# Supplementary Note: Sequence Edits in a Nanobody Modelled Against a VapC Family Toxin

The target was a VapC family toxin of a type II toxin-antitoxin system from Actinomycetes; the sequence used may be one domain of it. VapC toxins are typically ribonucleases that are held in check by a partner antitoxin.

Target sequence: MTSAFEPAHRWYLDTSAALKLFADEAESDALEQAILESSPQIFSSTLLETELRRVAVRHPEIAQSEISDFLQSIELVTLTQAAFRLAGQLPGATLRSLDALHLTAALLGGASAIVTYDRRLQAAARNMGLTALAPGQTQLP

The site combined three kinds of surface. Helices supplied a greasy patch (Leu21, Phe22, Ile35, Leu36, Phe70) with acidic residues around it (Asp29, Glu32, Glu66, Asp69), and Asp24 added another negative charge from a loop. Beside them, the stretch from Ser39 to Ile42 offered backbone groups for hydrogen bonding. Gln72, Ser73 and Ile74 formed a further edge.

The binder was a nanobody, a single antibody domain that reaches its target mainly through three loops, CDR1, CDR2 and CDR3. It is numbered sequentially along the chain.

Starting design: EVQLVESGGGVVQPGGSLRLSCVASRITLNSPMMAWYRQTPGNQRDWLATIMLLRPTSYADSVKGRFTVSRDNAKNTVYLQMNSLRPEDTALYYCRDAKYGYWGQGTLVTVSS

A model of the two together, with the target as the first chain:
């Protein structure tokens, strides 16, 4: 029985962050280091499946089978009818629908932080009081 | 009941070698990221090495060249091969995966003459 430790915190990864664990991108080493140092449980949502598969359509060098392997390796929270209703009601007149769905999935999944390299999603998360992380991302002046 | 169990620790002389095992029961070790850590009393756990599903392995500078990770999918096991051991490698050693987020009880390595 290994339940002596419960995960203390969970990080939700959107597609931009998930890609850095999948492919070798500029921030991949920094994200790995942050996960190793903080030891979170990492997860995402069923939205990630659609978005990653669309990436492979645009980038044929990425095989759909590799995406299937990655998706099986990570916990995915299901977006239910209730999740769509909650996402549609989030405050913020400029909040885009996909960002609202990511935020809702992160909150319903008990995320202590959302990991995303999309600056709009970072700002939206912070406006809702959710920590936003982007290890290795260059700050803009 | 999902478990990650470390084993293979023991007492070894400086310069010696040990191979640690991390075995999962009731699940397949297919995590996007698995890692080995060690901890001495009164200190935080230190990262040592990472095994990635789809990216290369990596090592902390303190163990690079001396420690090697490997995987045996048939046995659902990840290994840490430790060579050229030093007294400062004495610690409790843990494996962890990022999917389930559990820590085991660890396996003790003592390097002493």
């Amino acid at each position: 029985m290994t339940s002596a430790f419960e995960p203390a915190h969970r990080w939700y990864l959107d597609t931009s962050a998930a890609l850095k664990l999948f492919a070798d991108e500029a921030e991949s080493d920094a994200l790995e280091q942050a996960i190793l140092e903080s030891s979170p449980q990492i997860f995402s949502s069923t939205l990630l499946e659609t978005e990653l598969r669309r990436v492979a359509v645009r980038h044929p060098e990425i095989a759909q089978s590799e995406i299937s392997d990655f998706l099986q390796s990570i916990e995915l929270v299901t977006l239910t009818q209730a999740a769509f209703r909650l996402a549609g009601q989030l405050p913020g007149a400029t909040l885009r629908s996909l960002d609202a769905l990511h935020l809702t999935a992160a909150l319903l999944g008990g995320a202590s932080a959302i990991v995303t390299y999309d600056r709009r999603l970072q700002a939206a998360a912070r406006n809702m009081g959710l920590t936003a992380l982007a290890p290795g991302q260059t700050q803009l002046p | 009941e999902v478990q990650l169990v470390e084993s293979g620790g023991g007492v070894v002389q400086p310069g010696g070698s040990l191979r640690l095992s991390c075995v999962a029961s009731r699940i397949t070790l297919n995590s996007p990221m698995m890692a080995w850590y060690r901890q001495t009393p009164g200190n935080q756990r230190d990262w040592l090495a990472t095994i990635m599903l789809l990216r290369p392995t990596s090592y902390a500078d303190s163990v690079k060249g001396r420690f090697t990770v490997s995987r045996d999918n048939a046995k659902n096991t990840v290994y840490l091969q430790m060579n050229s051991l030093r007294p400062e490698d004495t610690a409790l050693y843990y494996c962890r995966d990022a999917k389930y987020g559990y820590w085991g009880q660890g396996t003790l390595v003592t390097v002493s003459s």

In the starting model, CDR1 and CDR2 lay over the helices, with Arg55 of the binder paired to target acids, while CDR3 ran along Ser39 to Ile42. Structures and outcomes alike were computed, not measured: the effect of each edit was inferred from how a structure prediction model judged the interface. Each variant was compared with the working design, meaning the best one so far, which at first was the starting design.

## 1. Tyr102→Pro

Tyr102 sat near the end of CDR3 and made only slight contact with the target's Pro7. The edit replaced its aromatic ring with proline. If the binder were given Tyr102→Pro, it would likely bind the target much worse, so the predictions left the working design unchanged. The model no longer placed the binder with any confidence, so no new contacts could be read. The small contact that was lost does not explain so large a drop; proline's rigidity may have disturbed the loop itself.

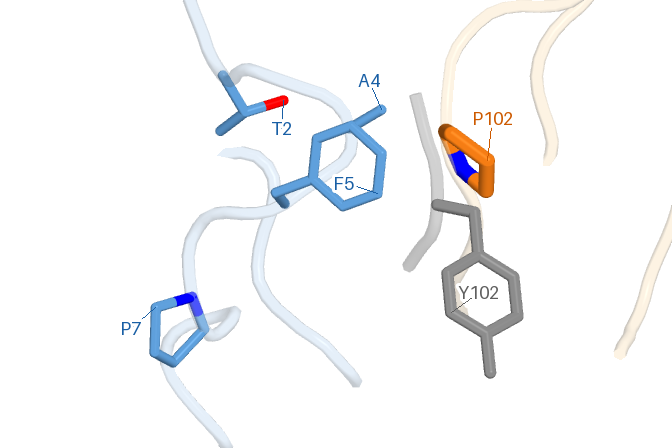
Close-up of Tyr102→Pro, with the old side chain in gray, the new one in orange and target residues Thr2, Ala4, Phe5 and Pro7 in blue. These views use one predicted model apiece and draw its polar contacts as dashes; the discussion ignores those that don't recur across predictions.

## 2. Ala98→Phe

Ala98, in the middle of CDR3, packed on the target's Ile42 and shared a backbone-to-backbone hydrogen bond with it. The edit put a large aromatic ring in place of a single methyl group. Ala98→Phe was expected to improve binding, and it was carried forward into the working design. Phe98 kept the hydrogen bond and packed on Ile35, Leu36, Ser39, Pro40 and Ile42, although Arg96 of the binder lost a hydrogen bond to the backbone of Pro40. The likely reason is size and greasiness: phenylalanine covered hydrophobic surface that alanine was too small to reach.

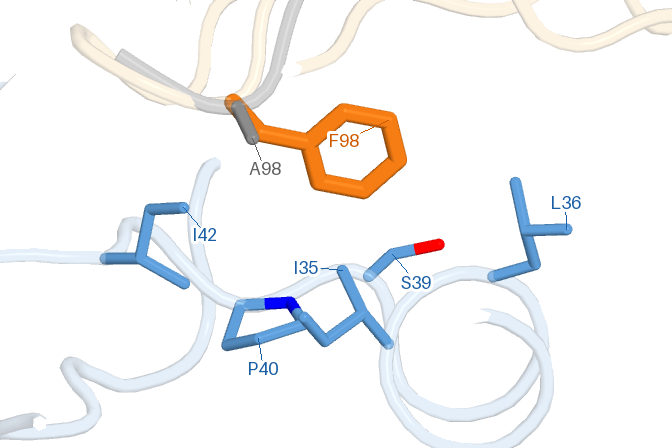
Close-up of Ala98→Phe beside target residues Ile35, Leu36, Ser39, Pro40 and Ile42.

## 3. Gly101→Asn

Gly101, late in CDR3, had no side chain and only grazed the target's Gln41. The edit introduced a small polar side chain. In the model, Gly101→Asn rendered the binder less sticky toward the target, and the working design stayed as it was. Asn101 did gain a hydrogen bond to the backbone of Pro40. Elsewhere, however, Pro32 and Leu54 of the binder lost their packing on Phe70, and Tyr37 lost its hydrogen bond to the backbone of Leu36. The new polar contact probably did not repay those losses.

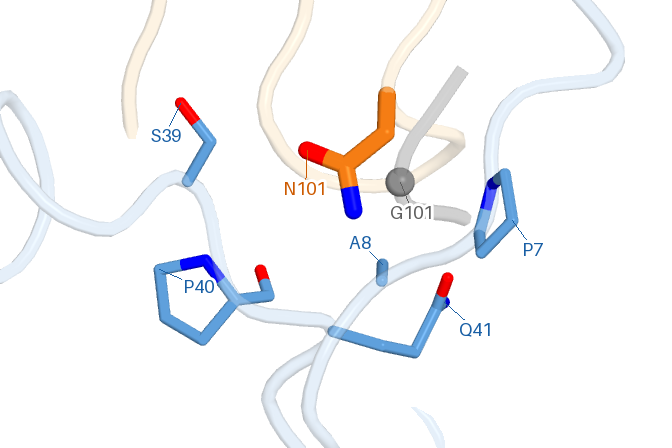
Close-up of Gly101→Asn beside target residues Pro7, Ala8, Ser39, Pro40 and Gln41.

## 4. Pro32→Arg

Pro32, in CDR1, packed on the target's Phe70 and Ser73. The edit exchanged this compact, nonpolar residue for a long, positively charged one. Pro32→Arg was best thought of as a predicted downgrade to binding, and it was not kept. Arg32 made a hydrogen bond to the backbone of Gln72 but no longer packed on Phe70, and Leu54 of the binder lost its contact with Phe70 too. A plausible reading is that a charged side chain suited this greasy spot poorly.

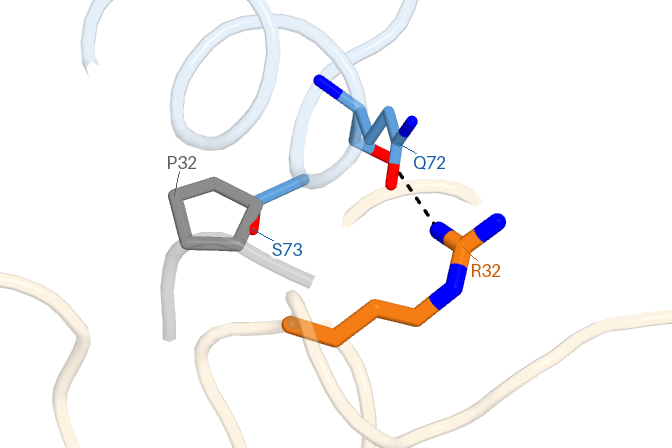
Close-up of Pro32→Arg beside target residues Gln72 and Ser73, with the old binder laid onto the new pose.

## 5. Arg55→Ile with Phe98→Ala

This variant carried two edits. Arg55, in CDR2, packed on the target's Leu21 and Phe22, formed a hydrogen bond to the backbone of Ala23 and made salt bridges with Asp24, Asp29 and Glu32. Phe98 packed across Ile35, Leu36, Ser39, Pro40 and Ile42. Isoleucine removed the charge at the first position, and alanine removed the ring at the second. Computed against the working design, Arg55→Ile with Phe98→Ala came out strongly negative for binding, and both edits were dropped. The model gave no trustworthy placement, so there were no new contacts to compare. Losing the positive charge opposite three acids and losing the ring could each have contributed, but the pair cannot separate them.

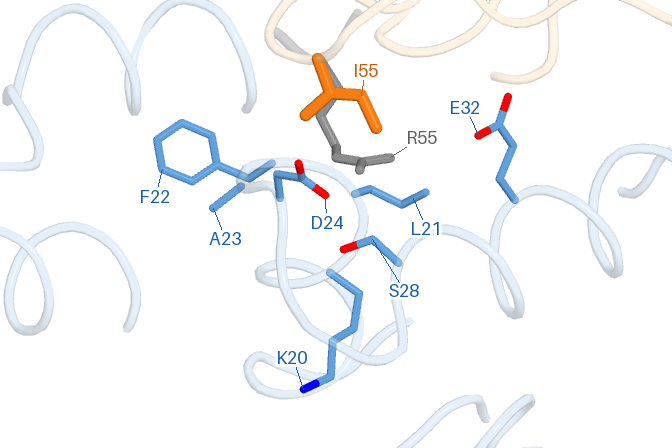
Close-up of Arg55→Ile beside target residues Lys20, Leu21, Phe22, Ala23, Asp24, Ser28 and Glu32.

## 6. Arg96→Tyr

Arg96 opened CDR3, where it packed on the target's Ser39 and made a hydrogen bond to that residue's backbone. The edit traded a charged, flexible side chain for an aromatic one that can still form hydrogen bonds. If the binder were given Arg96→Tyr, it would likely bind the target better, and the edit joined the working design. Tyr96 packed on both Ser39 and Pro40 and formed hydrogen bonds to the backbone of both. Tyrosine probably suited this stretch because its ring could lie against proline while its hydroxyl met the exposed backbone.

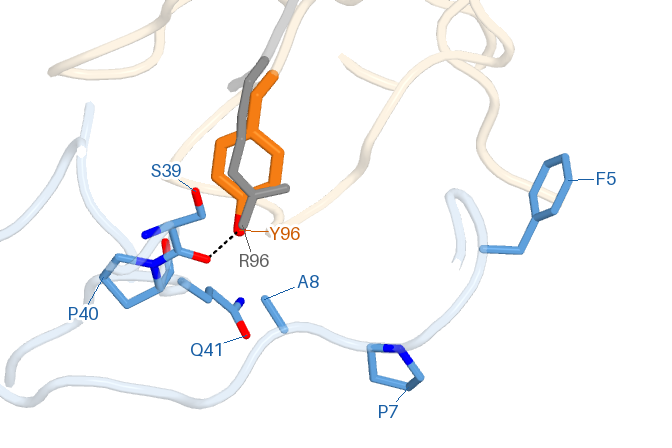
Close-up of Arg96→Tyr beside target residues Phe5, Pro7, Ala8, Ser39, Pro40 and Gln41.

## 7. Arg55→Thr with Tyr96→Thr

Two edits were again made together. Arg55 packed on the target's Leu21 and Phe22 and held salt bridges with Asp24, Asp29 and Glu32; Tyr96 packed on Ser39 and Pro40 and made hydrogen bonds to their backbone. Both became threonine, which is small, polar and uncharged. Arg55→Thr with Tyr96→Thr was expected to weaken binding greatly, and neither edit was kept. The model again failed to settle on a reliable pose. Threonine could supply neither arginine's charge nor tyrosine's ring, but which loss mattered more remains open.

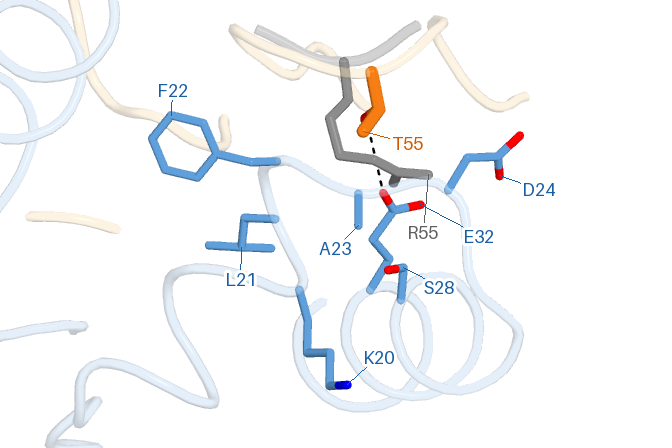
Close-up of Arg55→Thr beside target residues Lys20, Leu21, Phe22, Ala23, Asp24, Ser28 and Glu32.

## 8. Pro32→Phe with Leu54→Phe

This variant placed phenylalanine at two neighboring parts of the interface. Pro32, in CDR1, packed on the target's Phe70, Ser73 and Ile74; Leu54, in CDR2, packed on Phe22 and Phe70. In the model, Pro32→Phe with Leu54→Phe rendered the binder stickier toward the target, and both edits entered the working design. Phe32 packed on Leu21, Ile42, Phe70, Ser73 and Ile74, with a new backbone-to-backbone hydrogen bond to Ser73. Phe54 kept Phe22 and Phe70 and added Glu66 and Asp69. The larger rings probably covered more of the greasy surface around Phe70, although the credit cannot be divided between them.

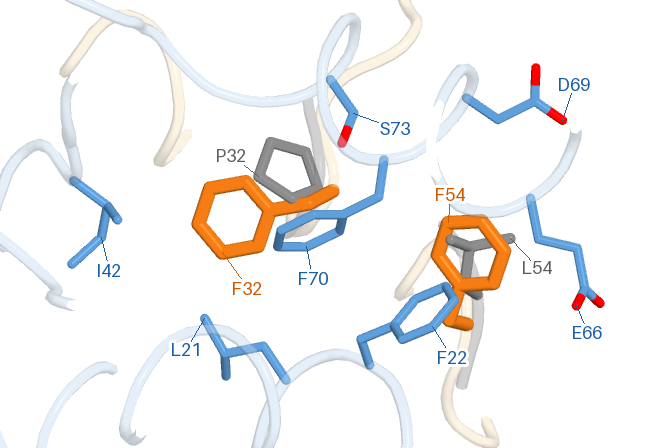
Close-up of Pro32→Phe and Leu54→Phe beside target residues Leu21, Phe22, Ile42, Glu66, Asp69, Phe70 and Ser73.

## 9. Tyr96→Arg with Phe98→Ala

Here two CDR3 positions changed at once. Tyr96 packed on the target's Ser39 and Pro40 with hydrogen bonds to their backbone, and Phe98 packed on Ile35, Leu36, Ser39 and Pro40 while sharing a backbone hydrogen bond with Ile42. Tyr96→Arg with Phe98→Ala was best thought of as a severe predicted downgrade to binding, and the working design stood. Arg96 kept its hydrogen bonds but lost its packing on Pro40, while Ala98 kept only the backbone bond to Ile42. The loss of aromatic packing probably mattered, since the hydrogen bonds at both positions survived.

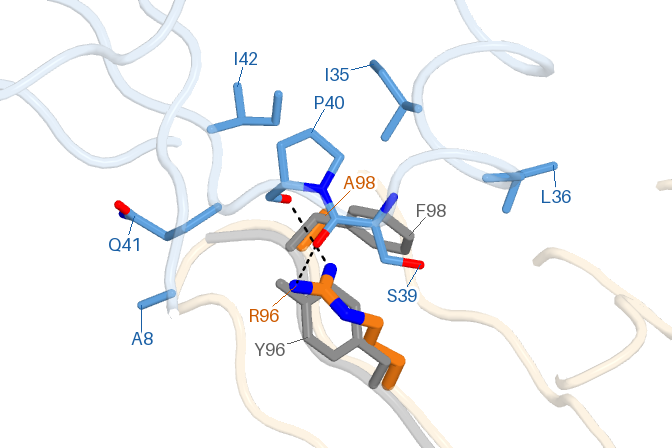
Close-up of Tyr96→Arg and Phe98→Ala beside target residues Ala8, Ile35, Leu36, Ser39, Pro40, Gln41 and Ile42.

## 10. Gly101→Trp

Gly101 lay close to the target's Ala8 and Gln41 but had little contact with either. The edit installed the largest natural side chain there. Computed against the working design, Gly101→Trp was strongly negative for binding, and it was rejected. Trp101 packed on Gln41, Ile42 and Glu75 and made a hydrogen bond to the backbone of Ile42. Meanwhile, Tyr96 and Phe98 of the binder both lost their packing on Pro40. The bulk may have been accommodated only at the expense of these neighbors.

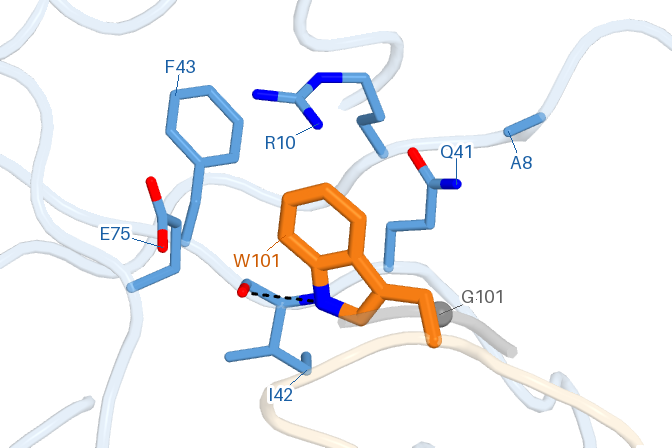
Close-up of Gly101→Trp beside target residues Ala8, Arg10, Gln41, Ile42, Phe43 and Glu75.

## 11. Phe54→Arg with Tyr100→Gly

Phe54, in CDR2, packed on the target's Phe22, Glu66, Asp69 and Phe70. Tyr100, in CDR3, only brushed Gln41. The first became arginine and the second glycine. If the binder were given Phe54→Arg with Tyr100→Gly, it would likely bind the target no differently, so the working design was retained. Arg54 still packed on Phe22 and Phe70, made a hydrogen bond to the backbone of Phe22 and gained a salt bridge with Glu66; Gly100 contacted Gln41 as slightly as tyrosine had. The new charge pairing may have offset the lost ring, although the paired edits leave that uncertain.

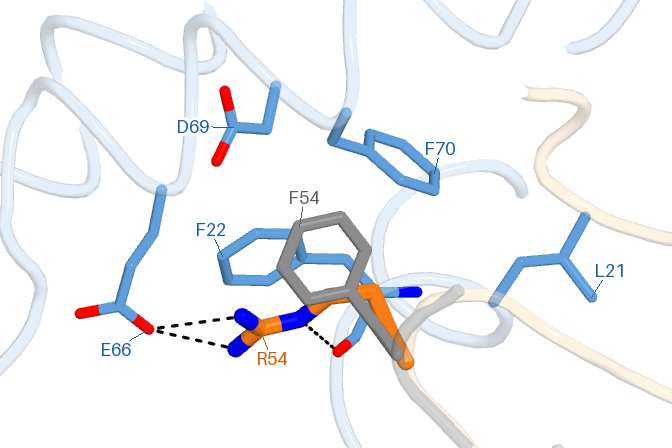
Close-up of Phe54→Arg beside target residues Leu21, Phe22, Glu66, Asp69 and Phe70.

## 12. Gly101→Ile

The edit returned to Gly101, still only lightly touching the target's Ala8 and Gln41, and gave it a branched, greasy side chain. Gly101→Ile was expected to weaken binding greatly, and it was not adopted. Ile101 packed on Ala8 and Gln41, but Tyr96 of the binder lost both its packing on Pro40 and its hydrogen bond to that residue's backbone. As a likely explanation, the added bulk disturbed a more valuable neighbor.

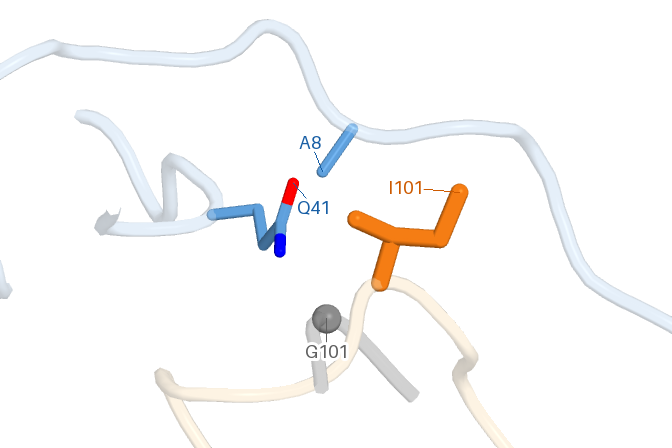
Close-up of Gly101→Ile beside target residues Ala8 and Gln41.

## 13. Phe98→Leu

Phe98 packed on the target's Ile35, Leu36, Ser39 and Pro40 and held its backbone hydrogen bond with Ile42. The edit kept the position hydrophobic but removed the aromatic ring. In the model, Phe98→Leu rendered the binder far less sticky toward the target, and phenylalanine stayed. Leu98 packed on Ile35, Ile42 and Ile74 and kept the backbone bond, but it lost Leu36, Ser39 and Pro40. Phe32 of the binder also lost contacts with Ile42, Ser73 and Ile74. Greasiness alone was apparently not enough; the ring's size and shape probably mattered.

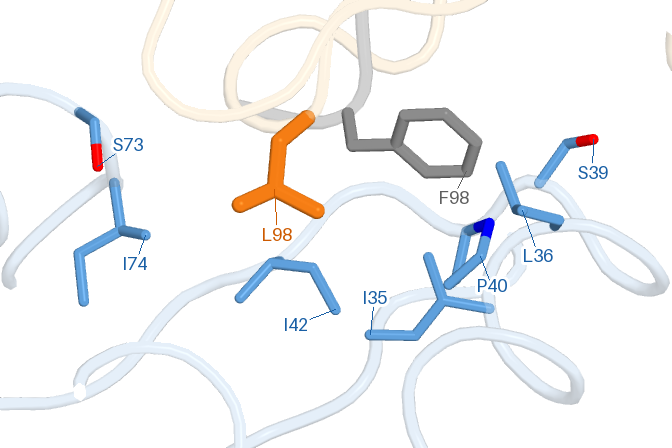
Close-up of Phe98→Leu beside target residues Ile35, Leu36, Ser39, Pro40, Ile42, Ser73 and Ile74.

## 14. Phe98→Glu

The same phenylalanine, with the same contacts, was next replaced by a negatively charged side chain. Phe98→Glu was best thought of as a severe predicted downgrade to binding, and it was discarded. Glu98 held no steady contact with the target, and the whole binder took up a different pose. A negative charge was probably a poor fit for the hydrophobic surface that the ring had covered.

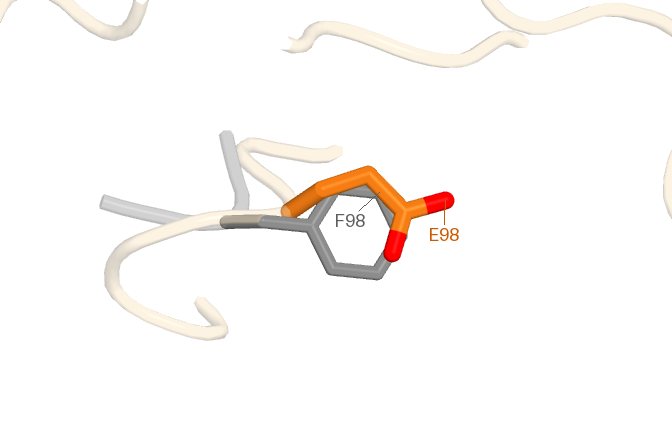
Close-up of Phe98→Glu, with the old binder laid onto the new pose and no target residue close enough to be drawn.

## 15. Thr50→Gln

Thr50, at the start of CDR2, packed on the target's Leu36. The edit lengthened the side chain and gave it an amide. Computed against the working design, Thr50→Gln was flat for binding, and threonine was kept. Gln50 still packed on Leu36 and added a hydrogen bond to Glu32, while Ser58 of the binder lost its own hydrogen bond to Glu32 and Tyr37 lost one to Ser39. Gains and losses in polar contact may simply have balanced.

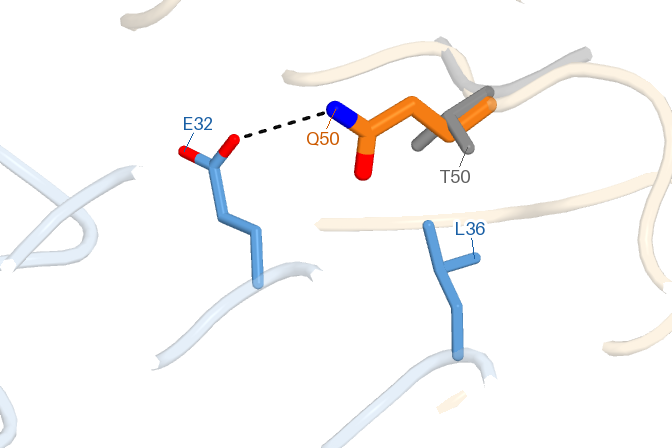
Close-up of Thr50→Gln beside target residues Glu32 and Leu36.

## 16. Thr50→Ile with Lys99→Arg

Thr50 packed on the target's Leu36. Lys99, in CDR3, formed a hydrogen bond to Gln41 through its own backbone and another to the backbone of Gln72 through its side chain, and it packed on Ser73 and Ile74. The edits made the first residue greasier and kept the second one's positive charge. If the binder were given Thr50→Ile with Lys99→Arg, it would likely bind the target no differently, so neither edit was carried forward. Ile50 packed on Leu36 as before, and Arg99 kept every lysine contact while adding Glu75. Both replacements apparently preserved what the originals did.

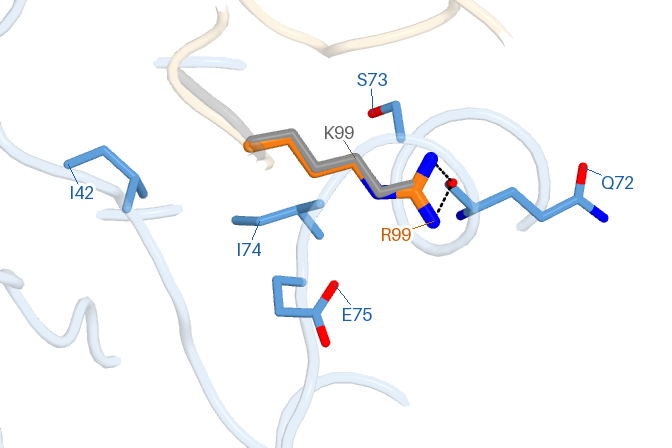
Close-up of Lys99→Arg, from the variant that also carried Thr50→Ile, beside target residues Ile42, Gln72, Ser73, Ile74 and Glu75.

## 17. Lys99→Arg

This variant tested the lysine edit alone, starting from the same contacts with Gln41, Gln72, Ser73 and Ile74. Lys99→Arg was expected to leave binding as it was, and lysine remained. Arg99 reproduced all of those contacts. The likely reason is that arginine, also long and positively charged, filled the same role. Because the pair in the previous variant was also neutral, Thr50→Ile probably had little effect of its own.

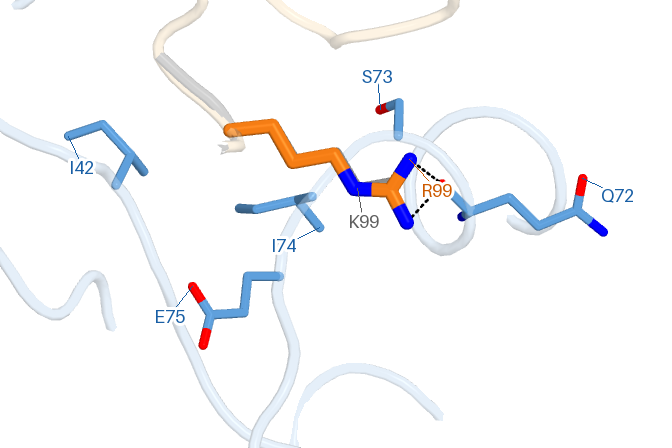
Close-up of Lys99→Arg as a single edit beside target residues Ile42, Gln72, Ser73, Ile74 and Glu75.

## 18. Ser58→Gly with Gly101→Gln

Ser58, in CDR2, made a hydrogen bond to the target's Glu32, while Gly101 lightly touched Ala8 and Gln41. The first lost its side chain and the second gained a long polar one. In the model, Ser58→Gly with Gly101→Gln rendered the binder far less sticky toward the target, and both edits were refused. Gly58 had no steady contact. Gln101 packed on Gln41 and made hydrogen bonds to the backbone of Ser39 and Pro40, but Phe32 lost Phe70 and Tyr37 lost its hydrogen bonds to Leu36 and Ser39. The side chain at 101 may again have disturbed its surroundings, though the edits were not separated.

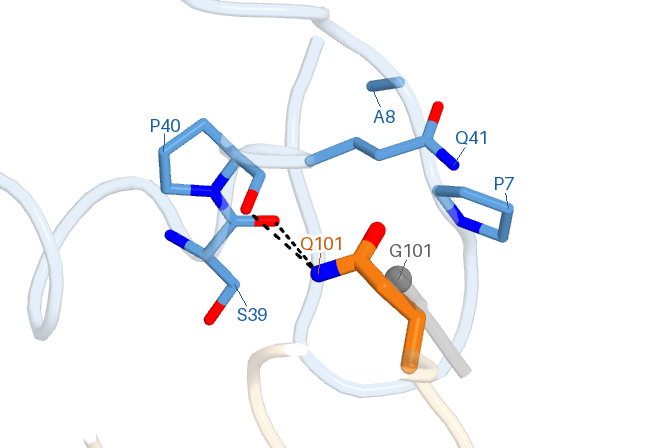
Close-up of Gly101→Gln beside target residues Pro7, Ala8, Ser39, Pro40 and Gln41.

## The final design

The best design overall was the one reached with Pro32→Phe and Leu54→Phe, which also carried Ala98→Phe and Arg96→Tyr. It was predicted to bind far better than the starting design, with a confidently modelled interface. Whether it binds in reality is unknown.

Final design: EVQLVESGGGVVQPGGSLRLSCVASRITLNSFMMAWYRQTPGNQRDWLATIMLFRPTSYADSVKGRFTVSRDNAKNTVYLQMNSLRPEDTALYYCYDFKYGYWGQGTLVTVSS

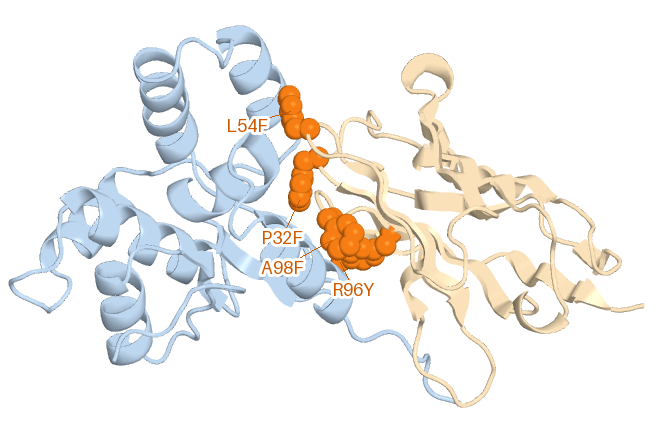
The whole final complex, with the target in pale blue, the binder in pale orange and the side chains that differ from the start as orange spheres.

## What this target wants from a binder

The predictions favored aromatic side chains along the target's greasy surface. Position 98 had the clearest preference: phenylalanine improved on alanine, while leucine and glutamate were each much worse. At position 96, tyrosine was favored over arginine, combining packing on Pro40 with hydrogen bonds to the backbone of Ser39 and Pro40. Phenylalanine at 32 and 54 was favored as a pair. Arginine at 32 was unfavorable in the starting proline's place, whereas arginine at 54 appeared tolerable, perhaps through its pairing with Glu66.

Positive charge seemed to belong opposite the acids. Arg55 faced Asp29 and Glu32 in the final model, and both variants that removed it fared far worse, though each carried a second edit. At position 99, either lysine or arginine served. Position 50 was permissive: glutamine was neutral, and isoleucine probably was too.

The predictions also advised against filling every gap. Glycine at 101 touched little, yet asparagine, tryptophan and isoleucine each weakened predicted binding despite new contacts, and glutamine did so alongside a second edit. Proline at 102 was strongly disfavored. For this site, the predictions favor broad aromatic packing, a positive charge facing the acids, and a CDR3 whose quiet positions are left alone.